The target was a MoaD/ThiS family protein from Verrucomicrobiales. The site addressed by the antibody Fv was largely helical, with charged and polar side chains lying beside a hydrophobic patch to which a strand and a loop also contributed.

Target sequence: MVLKIILFSVLQDVAGEQQIEMEVPMCGCNVEELLQFLYGKWAELEKWDSVIRIAVEHDYVDRTFKLRDGHVVALMPPMQGG

Starting Fv: VH: EVQLQESGPSLVKPSQTLSLTCSVTGDSDTSYRYSWIRKFPGNKLEYMGYISGNGDTSYHPSLKSRISITRDTSKNQYYLQLNSVTTEDTATYYCARYGDGYWGQGTSVTVSS VL: DIVLTQSPATLSVTPGDSVSLSCRASQSISFLFHWYQQKSHESPRLLIKYLLERLSGIPSRFSGSGSGTDFTLSINSVETEDFGMYFCQQVSLLPYTFGGGTKLEIK

Backbone model:
């Protein structure tokens, strides 16, 4: 499964990139599982865990949302304060 | 080179509190998740819980009433406290860093009268 | 809790043999799945993370596969240094759990 990950604002500094295409080993993972994988890749990203916002294809989603091949996943910090 | 080292008593009496320290050297980055894992006699591994880079904790439900995982980021140390121990808490205790597979060497703890 | 059942409990082989170690989950899990090696008097060593990703320094004779509930660690042409315990771990659902282990021993 190939996903496009878009990081916004300060999260770009954590990953060192604005946009990443990423292959995940199996189809059907949810957003929570993707985040756990990304935290293993970028430990500093986990510091945002309680406040990070997630959108898939321009719609905000919760962490149970199931991802599909080709989905565009946006990771955003909280918009207030910053 | 990142190194993790567990330390603490090797013998603890029943009903006492087990306190262990994981000391991390070779990296000052405090953003990593650190876990405590124990291995019982008979080679059974149990994931006890973790502390994340922001200080949030998660504990195994069977331990939740008696476990505490804390840290001191200025010392780069991570602590396990397990209250009210019994002989069933006899195990080798490990700390580990999430994502890159660094484990300590383990410290053997016996709970006995 | 997700139970991981490893089989066989013991696998006796001659160096040069190719082997497969099984780990079966009690319910479907994601790619958040790891394999460890533990030799006598040592800590566990992470071999493969996230189902397929071999850690740096792990020989290419080790590979992971599987999906859903059935996962496999393969070792092509076992070498004498490969003997020891192998554990699977899931980190898909709390509480995180380990399998009971497979002992790989010399025949």
């Amino acid at each position: 499964m190939v996903l496009k990950i878009i990081l916004f604002s300060v999260l770009q500094d954590v990953a060192g990139e604005q946009q990443i295409e990423m292959e995940v080993p199996m189809c059907g993972c949810n957003v929570e599982e993707l985040l756990q994988f990304l935290y293993g890749k970028w430990a500093e990203l986990e510091k945002w865990d309680s406040v990070i916002r997630i959108a898939v294809e321009h719609d905000y989603v919760d962490r149970t949302f199931k991802l599909r091949d080709g989905h565009v996943v946006a990771l955003m910090p909280p918009m207030q304060g910053g | 080179e990142v190194q993790l080292q567990e330390s603490g008593p090797s013998l603890v009496k029943p009903s006492q509190t087990l306190s262990l320290t994981c000391s991390v050297t070779g990296d000052s980055d405090t953003s990593y998740r650190y876990s405590w894992i124990r291995k019982f006699p008979g080679n059974k591994l149990e994931y006890m819980g973790y502390i994340s880079g922001n200080g949030d904790t998660s504990y195994h439900p069977s331990l939740k009433s008696r476990i505490s995982i804390t840290r001191d980021t200025s010392k780069n140390q991570y602590y396990l406290q397990l209250n009210s121990v019994t002989t069933e808490d006899t195990a080798t205790y490990y700390c580990a860093r999430y994502g890159d597979g660094y484990w300590g060497q383990g410290t053997s703890v016996t709970v006995s009268s | 809790d997700i139970v991981l059942t490893q089989s066989p409990a013991t696998l006796s082989v001659t160096p040069g043999d190719s082997v497969s170690l099984s780990c079966r989950a009690s319910q479907s899990i994601s790619f958040l799945f790891h394999w460890y090696q533990q030799k006598s008097h040592e800590s566990p060593r992470l071999l493969i993370k996230y189902l397929l990703e071999r850690l740096s320094g792990i020989p290419s004779r080790f590979s992971g596969s599987g999906s859903g509930t059935d996962f496999t660690l393969s070792i092509n042409s076992v070498e004498t240094e490969d003997f020891g315990m192998y554990f699977c771990q899931q980190v898909s659902l709390l509480p995180y759990t380990f399998g009971g282990g497979t002992k790989l021993e010399i025949k």

All structures were models, and whether an edit strengthened binding, weakened it or left it alone was computed rather than measured. Binder residues are marked HC (heavy chain) or LC (light chain) and numbered sequentially along each chain. Each trial was built on, and compared with, the best design so far, termed the incumbent.

Trial 1 changed HC Gly53 to Lys and LC Phe31 to Met, and predicted affinity was far lower. The phenylalanine had rested against Val24, Pro25, Met26, Cys29 and Phe37 of the target, while the glycine had grazed target Lys47. The variant could not be placed reliably. Losing a ring from the hydrophobic patch and bringing two lysines together were both plausible costs.

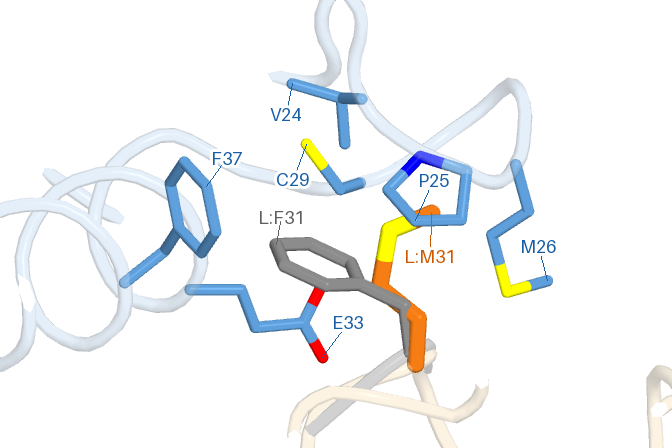
LC Phe31 to Met, overlaid on the earlier pose, with the old side chain gray, the new one orange and target residues, including Val24, Pro25 and Phe37, blue. The close-ups each come from a single predicted structure, whose polar contacts are dashed; a bond that most other predictions lack is treated as absent in the text.

In trial 2, HC Ser52 to Pro with LC Val91 to Leu gave higher predicted affinity, and both edits were kept. Proline lay against target Glu46 as serine had, and neither residue at LC 91 made lasting contact with the target. The contacts left the gain unexplained, although proline may have stiffened CDR-H2 or leucine improved packing within the Fv.

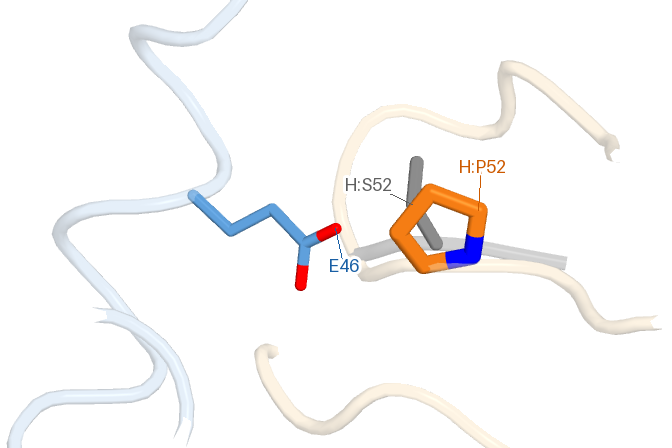
HC Ser52 to Pro beside target Glu46.

Trial 3 returned HC Pro52 to Ser and changed LC Leu91 to Ala. Predicted affinity was lower, so the incumbent stood. Serine still met target Glu46, and alanine, like leucine, did not engage the target. The result fitted a benefit from either the rigid proline or the bulkier leucine, without distinguishing them.

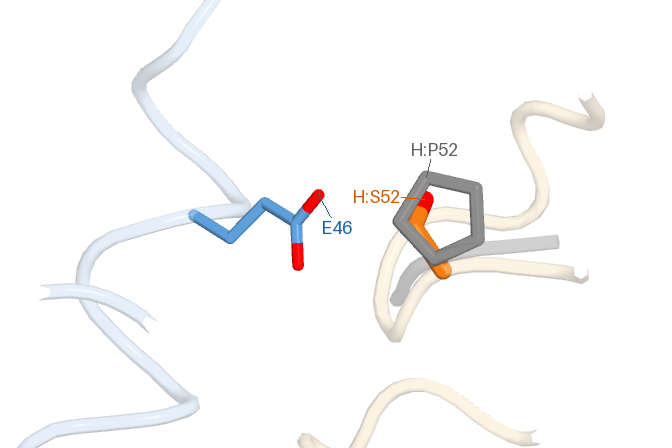
HC Pro52 to Ser beside target Glu46.

HC Pro52 to Leu and LC Leu93 to Gly, in trial 4, also lowered predicted affinity. The new leucine preserved the contact with target Glu46, and LC 93 had no persistent target partner before or after. Removing a proline and introducing a glycine both free the backbone, so looser loops may have been responsible.

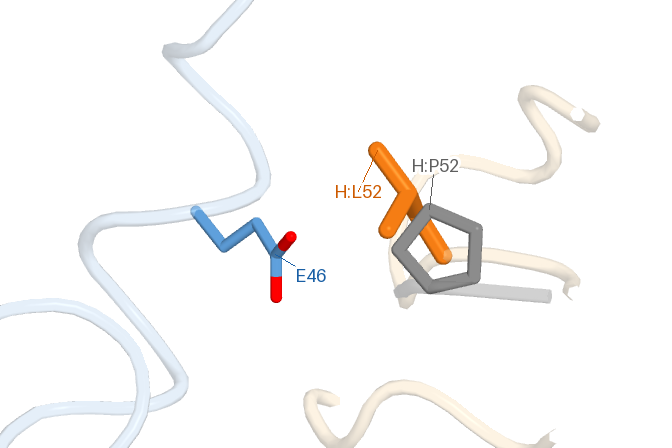
HC Pro52 to Leu next to target Glu46.

Trial 5 combined HC Asp56 to Asn with LC Ser92 to Thr; predicted affinity was higher, and the variant became the incumbent. The aspartate had brushed target Ser50, whereas asparagine made no stable contact. Threonine only skimmed target Glu33, which lost its hydrogen bonds from both LC 92 and LC Ser30, while HC Ser31 gained packing against target Lys47. Removing a negative charge near an acidic surface may have outweighed the lost bonds, since exposed hydrogen bonds compete with water and often contribute little.

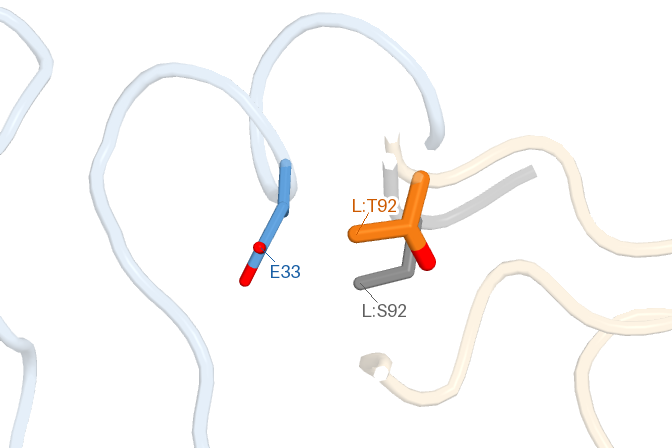
LC Ser92 to Thr beside target Glu33.

With LC Phe31 to Met and LC Thr92 to Asn in trial 6, predicted affinity was much lower. Methionine reached the same target residues as the ring (Val24, Pro25, Cys29 and Phe37), and asparagine touched target Glu33 as lightly as threonine had. Elsewhere, HC Ser31 lost its packing with target Lys47, and HC Tyr98 with target Tyr39. A flexible thioether may have filled the patch less well than a flat ring, though the asparagine could also have contributed.

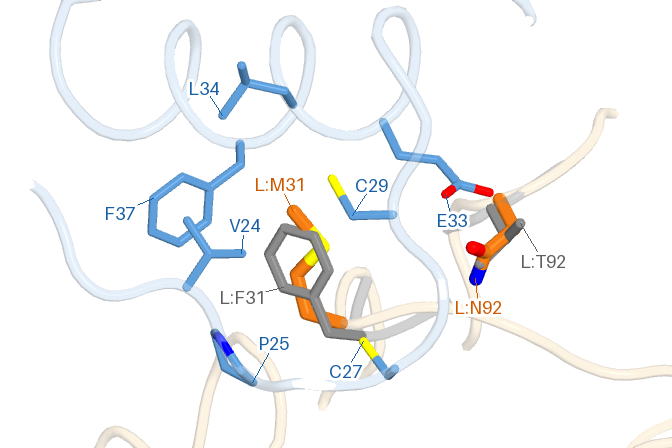
LC Phe31 to Met and LC Thr92 to Asn, with target residues including Val24, Pro25, Cys29, Glu33 and Phe37.

Trial 7 changed HC Tyr32 to Leu and LC Phe31 to Ser, which lowered predicted affinity sharply. The tyrosine had covered target Ala43, and the phenylalanine the patch around target Pro25 and Phe37. No dependable model of the new complex emerged. A small polar serine would be expected to leave that patch exposed, but two aromatic rings had gone at once.

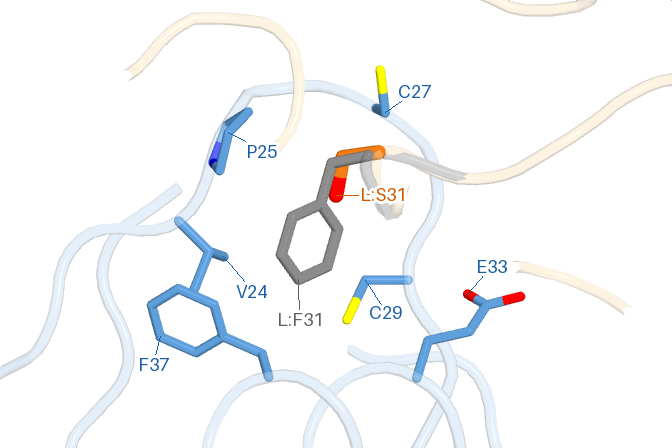
LC Phe31 to Ser, overlaid on the earlier pose near target Val24, Pro25, Cys29 and Phe37.

Trial 8 paired HC Gly53 to Gln with LC Ser30 to Gln, and predicted affinity was again far lower. The glycine had lain just within reach of target Lys47, and the serine against target Glu33. The variant's binding geometry was uncertain, so crowding by either longer side chain remained a conjecture.

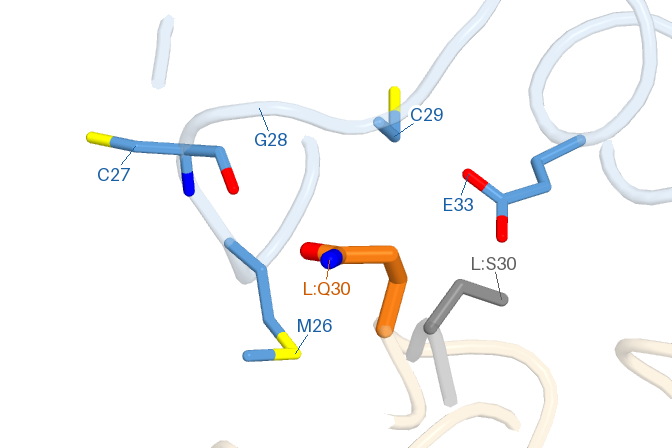
LC Ser30 to Gln near target Met26, Cys27, Gly28, Cys29 and Glu33.

In trial 9, HC Arg33 to Gln and LC Leu51 to Ile left predicted affinity far below the incumbent's. The arginine had formed a hydrogen bond to target Gln36 and a salt bridge with target Glu46, whereas the leucine had scarcely reached target Pro25. The variant had no well-defined placement. Because glutamine is shorter and uncharged, loss of the salt bridge was the likelier cause.

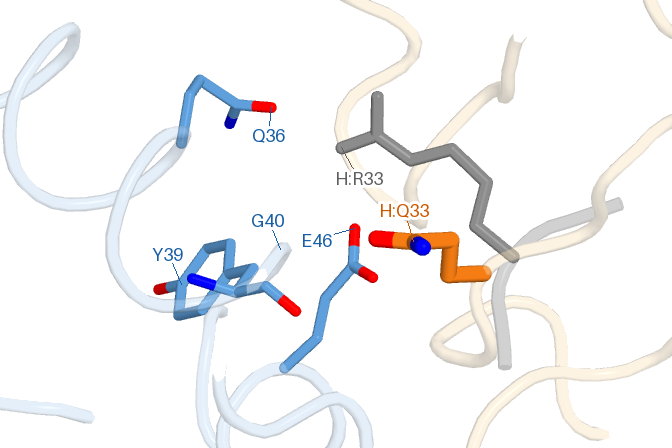
HC Arg33 to Gln among target Gln36, Tyr39, Gly40 and Glu46.

Trial 10 changed LC Tyr50 to Trp and LC Leu52 to Val. Predicted affinity was higher, and both edits were carried forward. Their partners stayed the same, with LC 50 against target Phe37 and LC 52 against target Pro25. The broader indole probably covered more of the phenylalanine, while valine maintained a nonpolar contact with fewer rotatable bonds. Their separate contributions were not resolved.

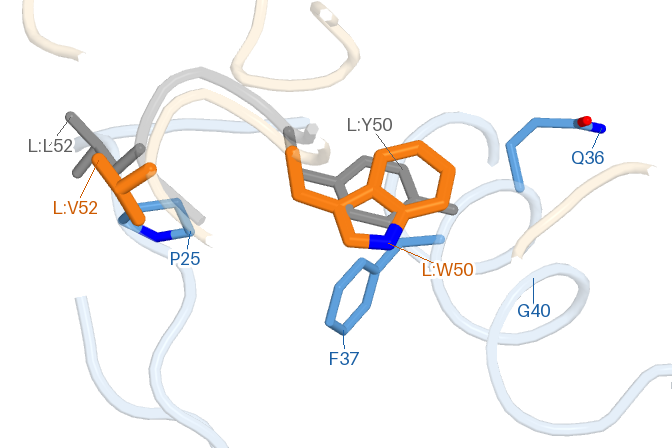
LC Tyr50 to Trp and LC Leu52 to Val, with target Pro25, Gln36, Phe37 and Gly40.

HC Gly99 to Leu and LC Tyr96 to Leu followed in trial 11, giving much lower predicted affinity. The original residues had made glancing contacts with target Gly40 and Gln36, respectively. Neither leucine held a contact, and LC Leu32 lost its packing against target Phe37. This suggested that the edits had disturbed the arrangement of neighbouring loops.

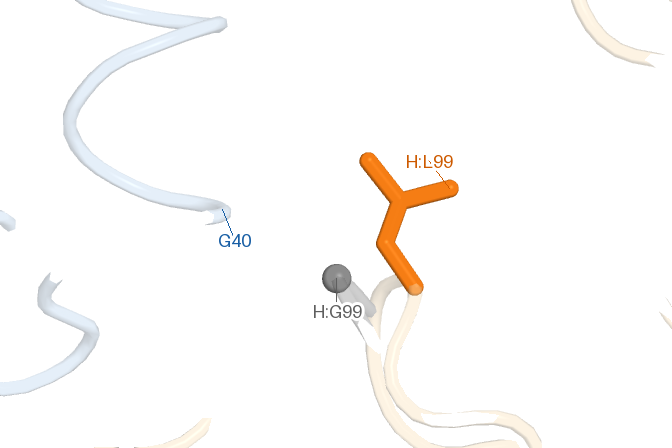
HC Gly99 to Leu near target Gly40.

Trial 12 changed HC Ser31 to Thr and returned LC Thr92 to Ser, and predicted affinity came out lower. The new threonine kept serine's contacts with target Ala43 and Glu44 and also reached Lys47, which serine met only in some models. LC Ser92 and LC Ser30 regained their hydrogen bonds to target Glu33, although Ser30 ceased to pack against it. As in trial 5, the predictions preferred the design without these bonds.

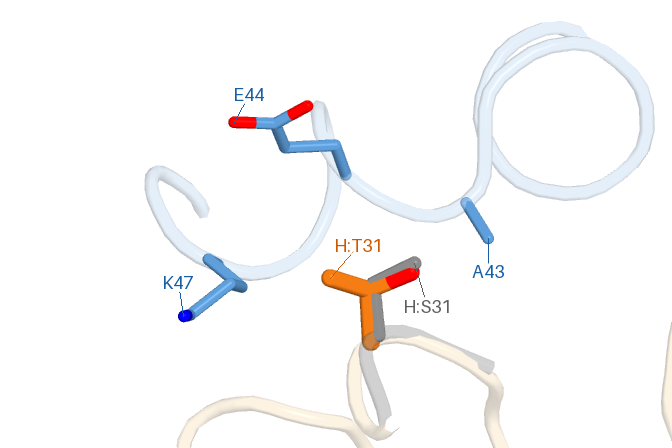
HC Ser31 to Thr beside target Ala43, Glu44 and Lys47.

When trial 13 changed HC Ser31 to Gly and LC Trp50 back to Tyr, predicted affinity fell steeply. Serine's packing against target Ala43 and Glu44 gave way to faint contacts with those residues and Lys47. Tyrosine still met target Phe37, but with a smaller ring. Both edits may therefore have reduced the buried surface.

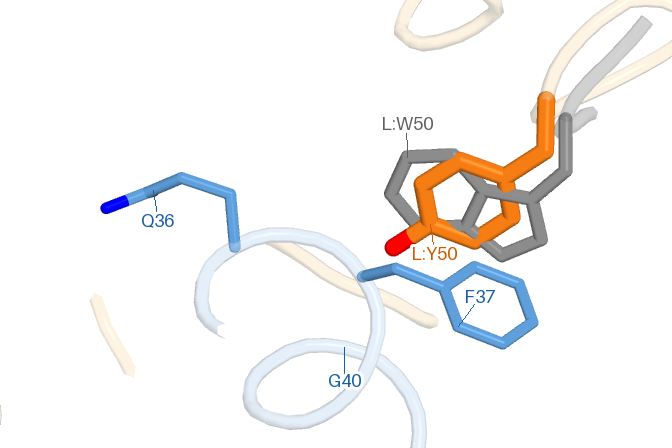
LC Trp50 to Tyr near target Gln36, Phe37 and Gly40.

Trial 14 introduced HC Pro52 to Ile and HC Gly53 to Pro. Predicted affinity was essentially unchanged, and the incumbent was retained. Isoleucine kept the contact with target Glu46, and the new proline lay against target Glu46 and Lys47, where glycine had only grazed the lysine. The hydrogen bond from HC Asn54 moved from the backbone of target Glu46 to that of Lys47, and HC Ser31 lost its packing with target Ala43. Gains and losses apparently balanced.

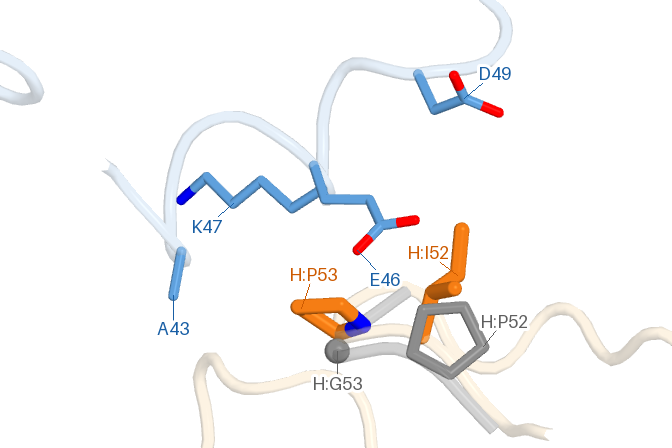
HC Pro52 to Ile and HC Gly53 to Pro, with target Ala43, Glu46, Lys47 and Asp49.

In trial 15, HC Gly53 to Ile and HC Tyr98 to Asn made predicted affinity far lower. The tyrosine had hydrogen-bonded to the backbone of target Gln36 and lain across target Tyr39 and Gly40, a surface that asparagine was probably too short to cover. Isoleucine may also have fitted poorly near target Lys47. Without a trustworthy model of the complex, neither idea could be checked.

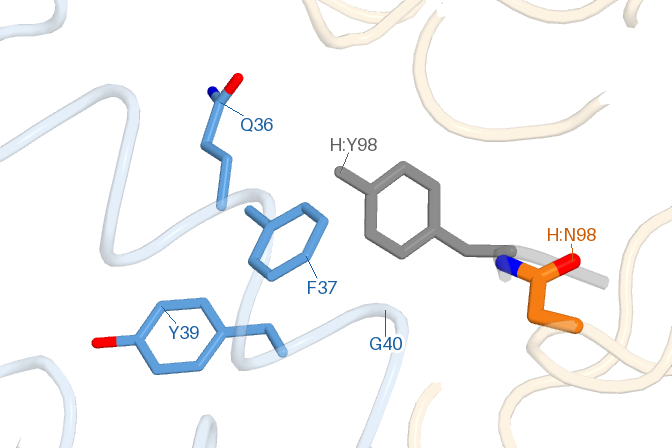
HC Tyr98 to Asn near target Gln36, Phe37, Tyr39 and Gly40.

Trial 16 changed HC Pro52 to Tyr and HC Gly99 to Asp, with a large drop in predicted affinity. The proline had sat against target Glu46 and the glycine had just touched target Gly40, but the variant's contacts could not be established. Tyrosine may have been too bulky for its position, and a carboxylate would be costly to bury against the target helix.

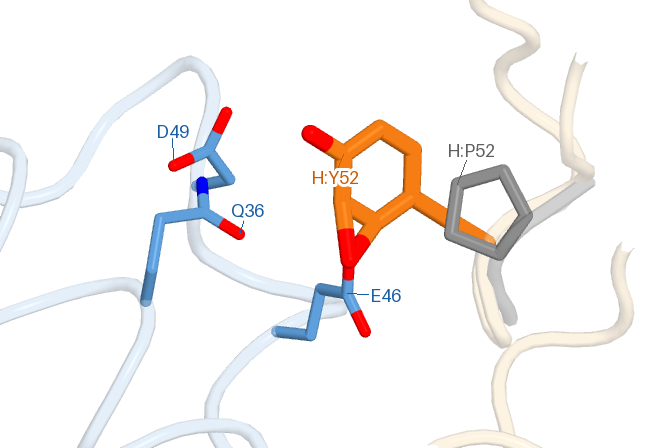
HC Pro52 to Tyr near target Gln36, Glu46 and Asp49.

Trial 17 combined HC Ser31 to Gln with HC Tyr32 to Lys, and predicted affinity was lower. Glutamine retained the contacts with target Ala43 and Glu44, and lysine the contact with Ala43. The unchanged partners offered no explanation, though two long, flexible side chains may have been more costly to immobilize.

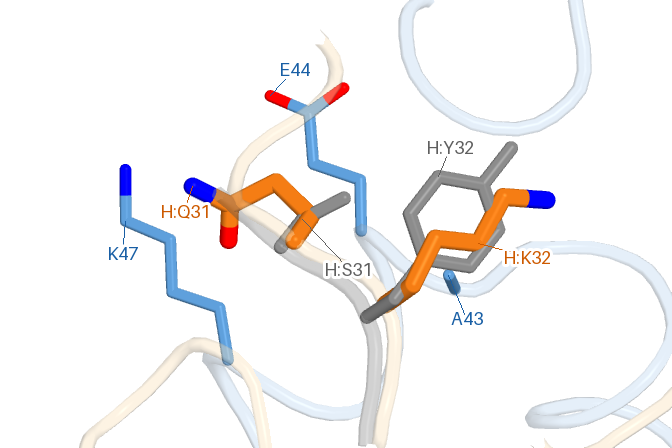
HC Ser31 to Gln and HC Tyr32 to Lys, with target Ala43, Glu44 and Lys47.

The best design overall was therefore that of trial 10, whose complex was modelled with confidence and whose predicted affinity was far higher than that of the starting Fv. It carried HC Ser52 to Pro, HC Asp56 to Asn, LC Tyr50 to Trp, LC Leu52 to Val, LC Val91 to Leu and LC Ser92 to Thr.

Final Fv: VH: EVQLQESGPSLVKPSQTLSLTCSVTGDSDTSYRYSWIRKFPGNKLEYMGYIPGNGNTSYHPSLKSRISITRDTSKNQYYLQLNSVTTEDTATYYCARYGDGYWGQGTSVTVSS VL: DIVLTQSPATLSVTPGDSVSLSCRASQSISFLFHWYQQKSHESPRLLIKWLVERLSGIPSRFSGSGSGTDFTLSINSVETEDFGMYFCQQLTLLPYTFGGGTKLEIK

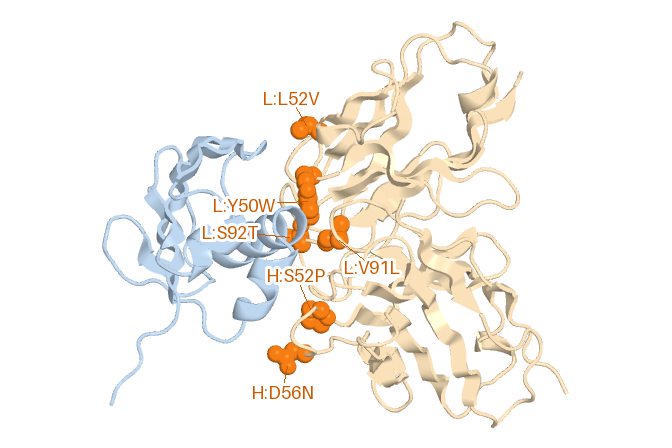
The final complex, with the target pale blue, the binder pale orange and side chains that differ from the start shown as orange spheres.

Because edits always came in pairs, the preferences of individual positions remained inferences. On the light chain, the predictions favored aromatic and aliphatic cover for the target's hydrophobic patch: LC Phe31 across its centre, LC Trp50 and Leu32 against target Phe37, and LC Val52 against target Pro25. On the heavy chain, they favored the long, cationic HC Arg33 between target Gln36 and Glu46, the rings of HC Tyr98 and Tyr32 over target Gly40 and Ala43, and a small serine at HC 31. A compact proline suited HC 52, although isoleucine followed by proline did about as well, and HC Asn54 bonded to the target backbone in both cases. At the margins, the preferred design had a neutral HC Asn56, with LC Leu91 and Thr92.

The predictions disfavored variants that removed the interface rings or the arginine, put long or branched side chains at HC 53, enlarged HC Gly99 or LC Ser30, or introduced glycine at HC 31 or LC 93. They gave no reason to pursue hydrogen bonds to target Glu33, and favored instead close nonpolar packing with the salt bridge to target Glu46 intact.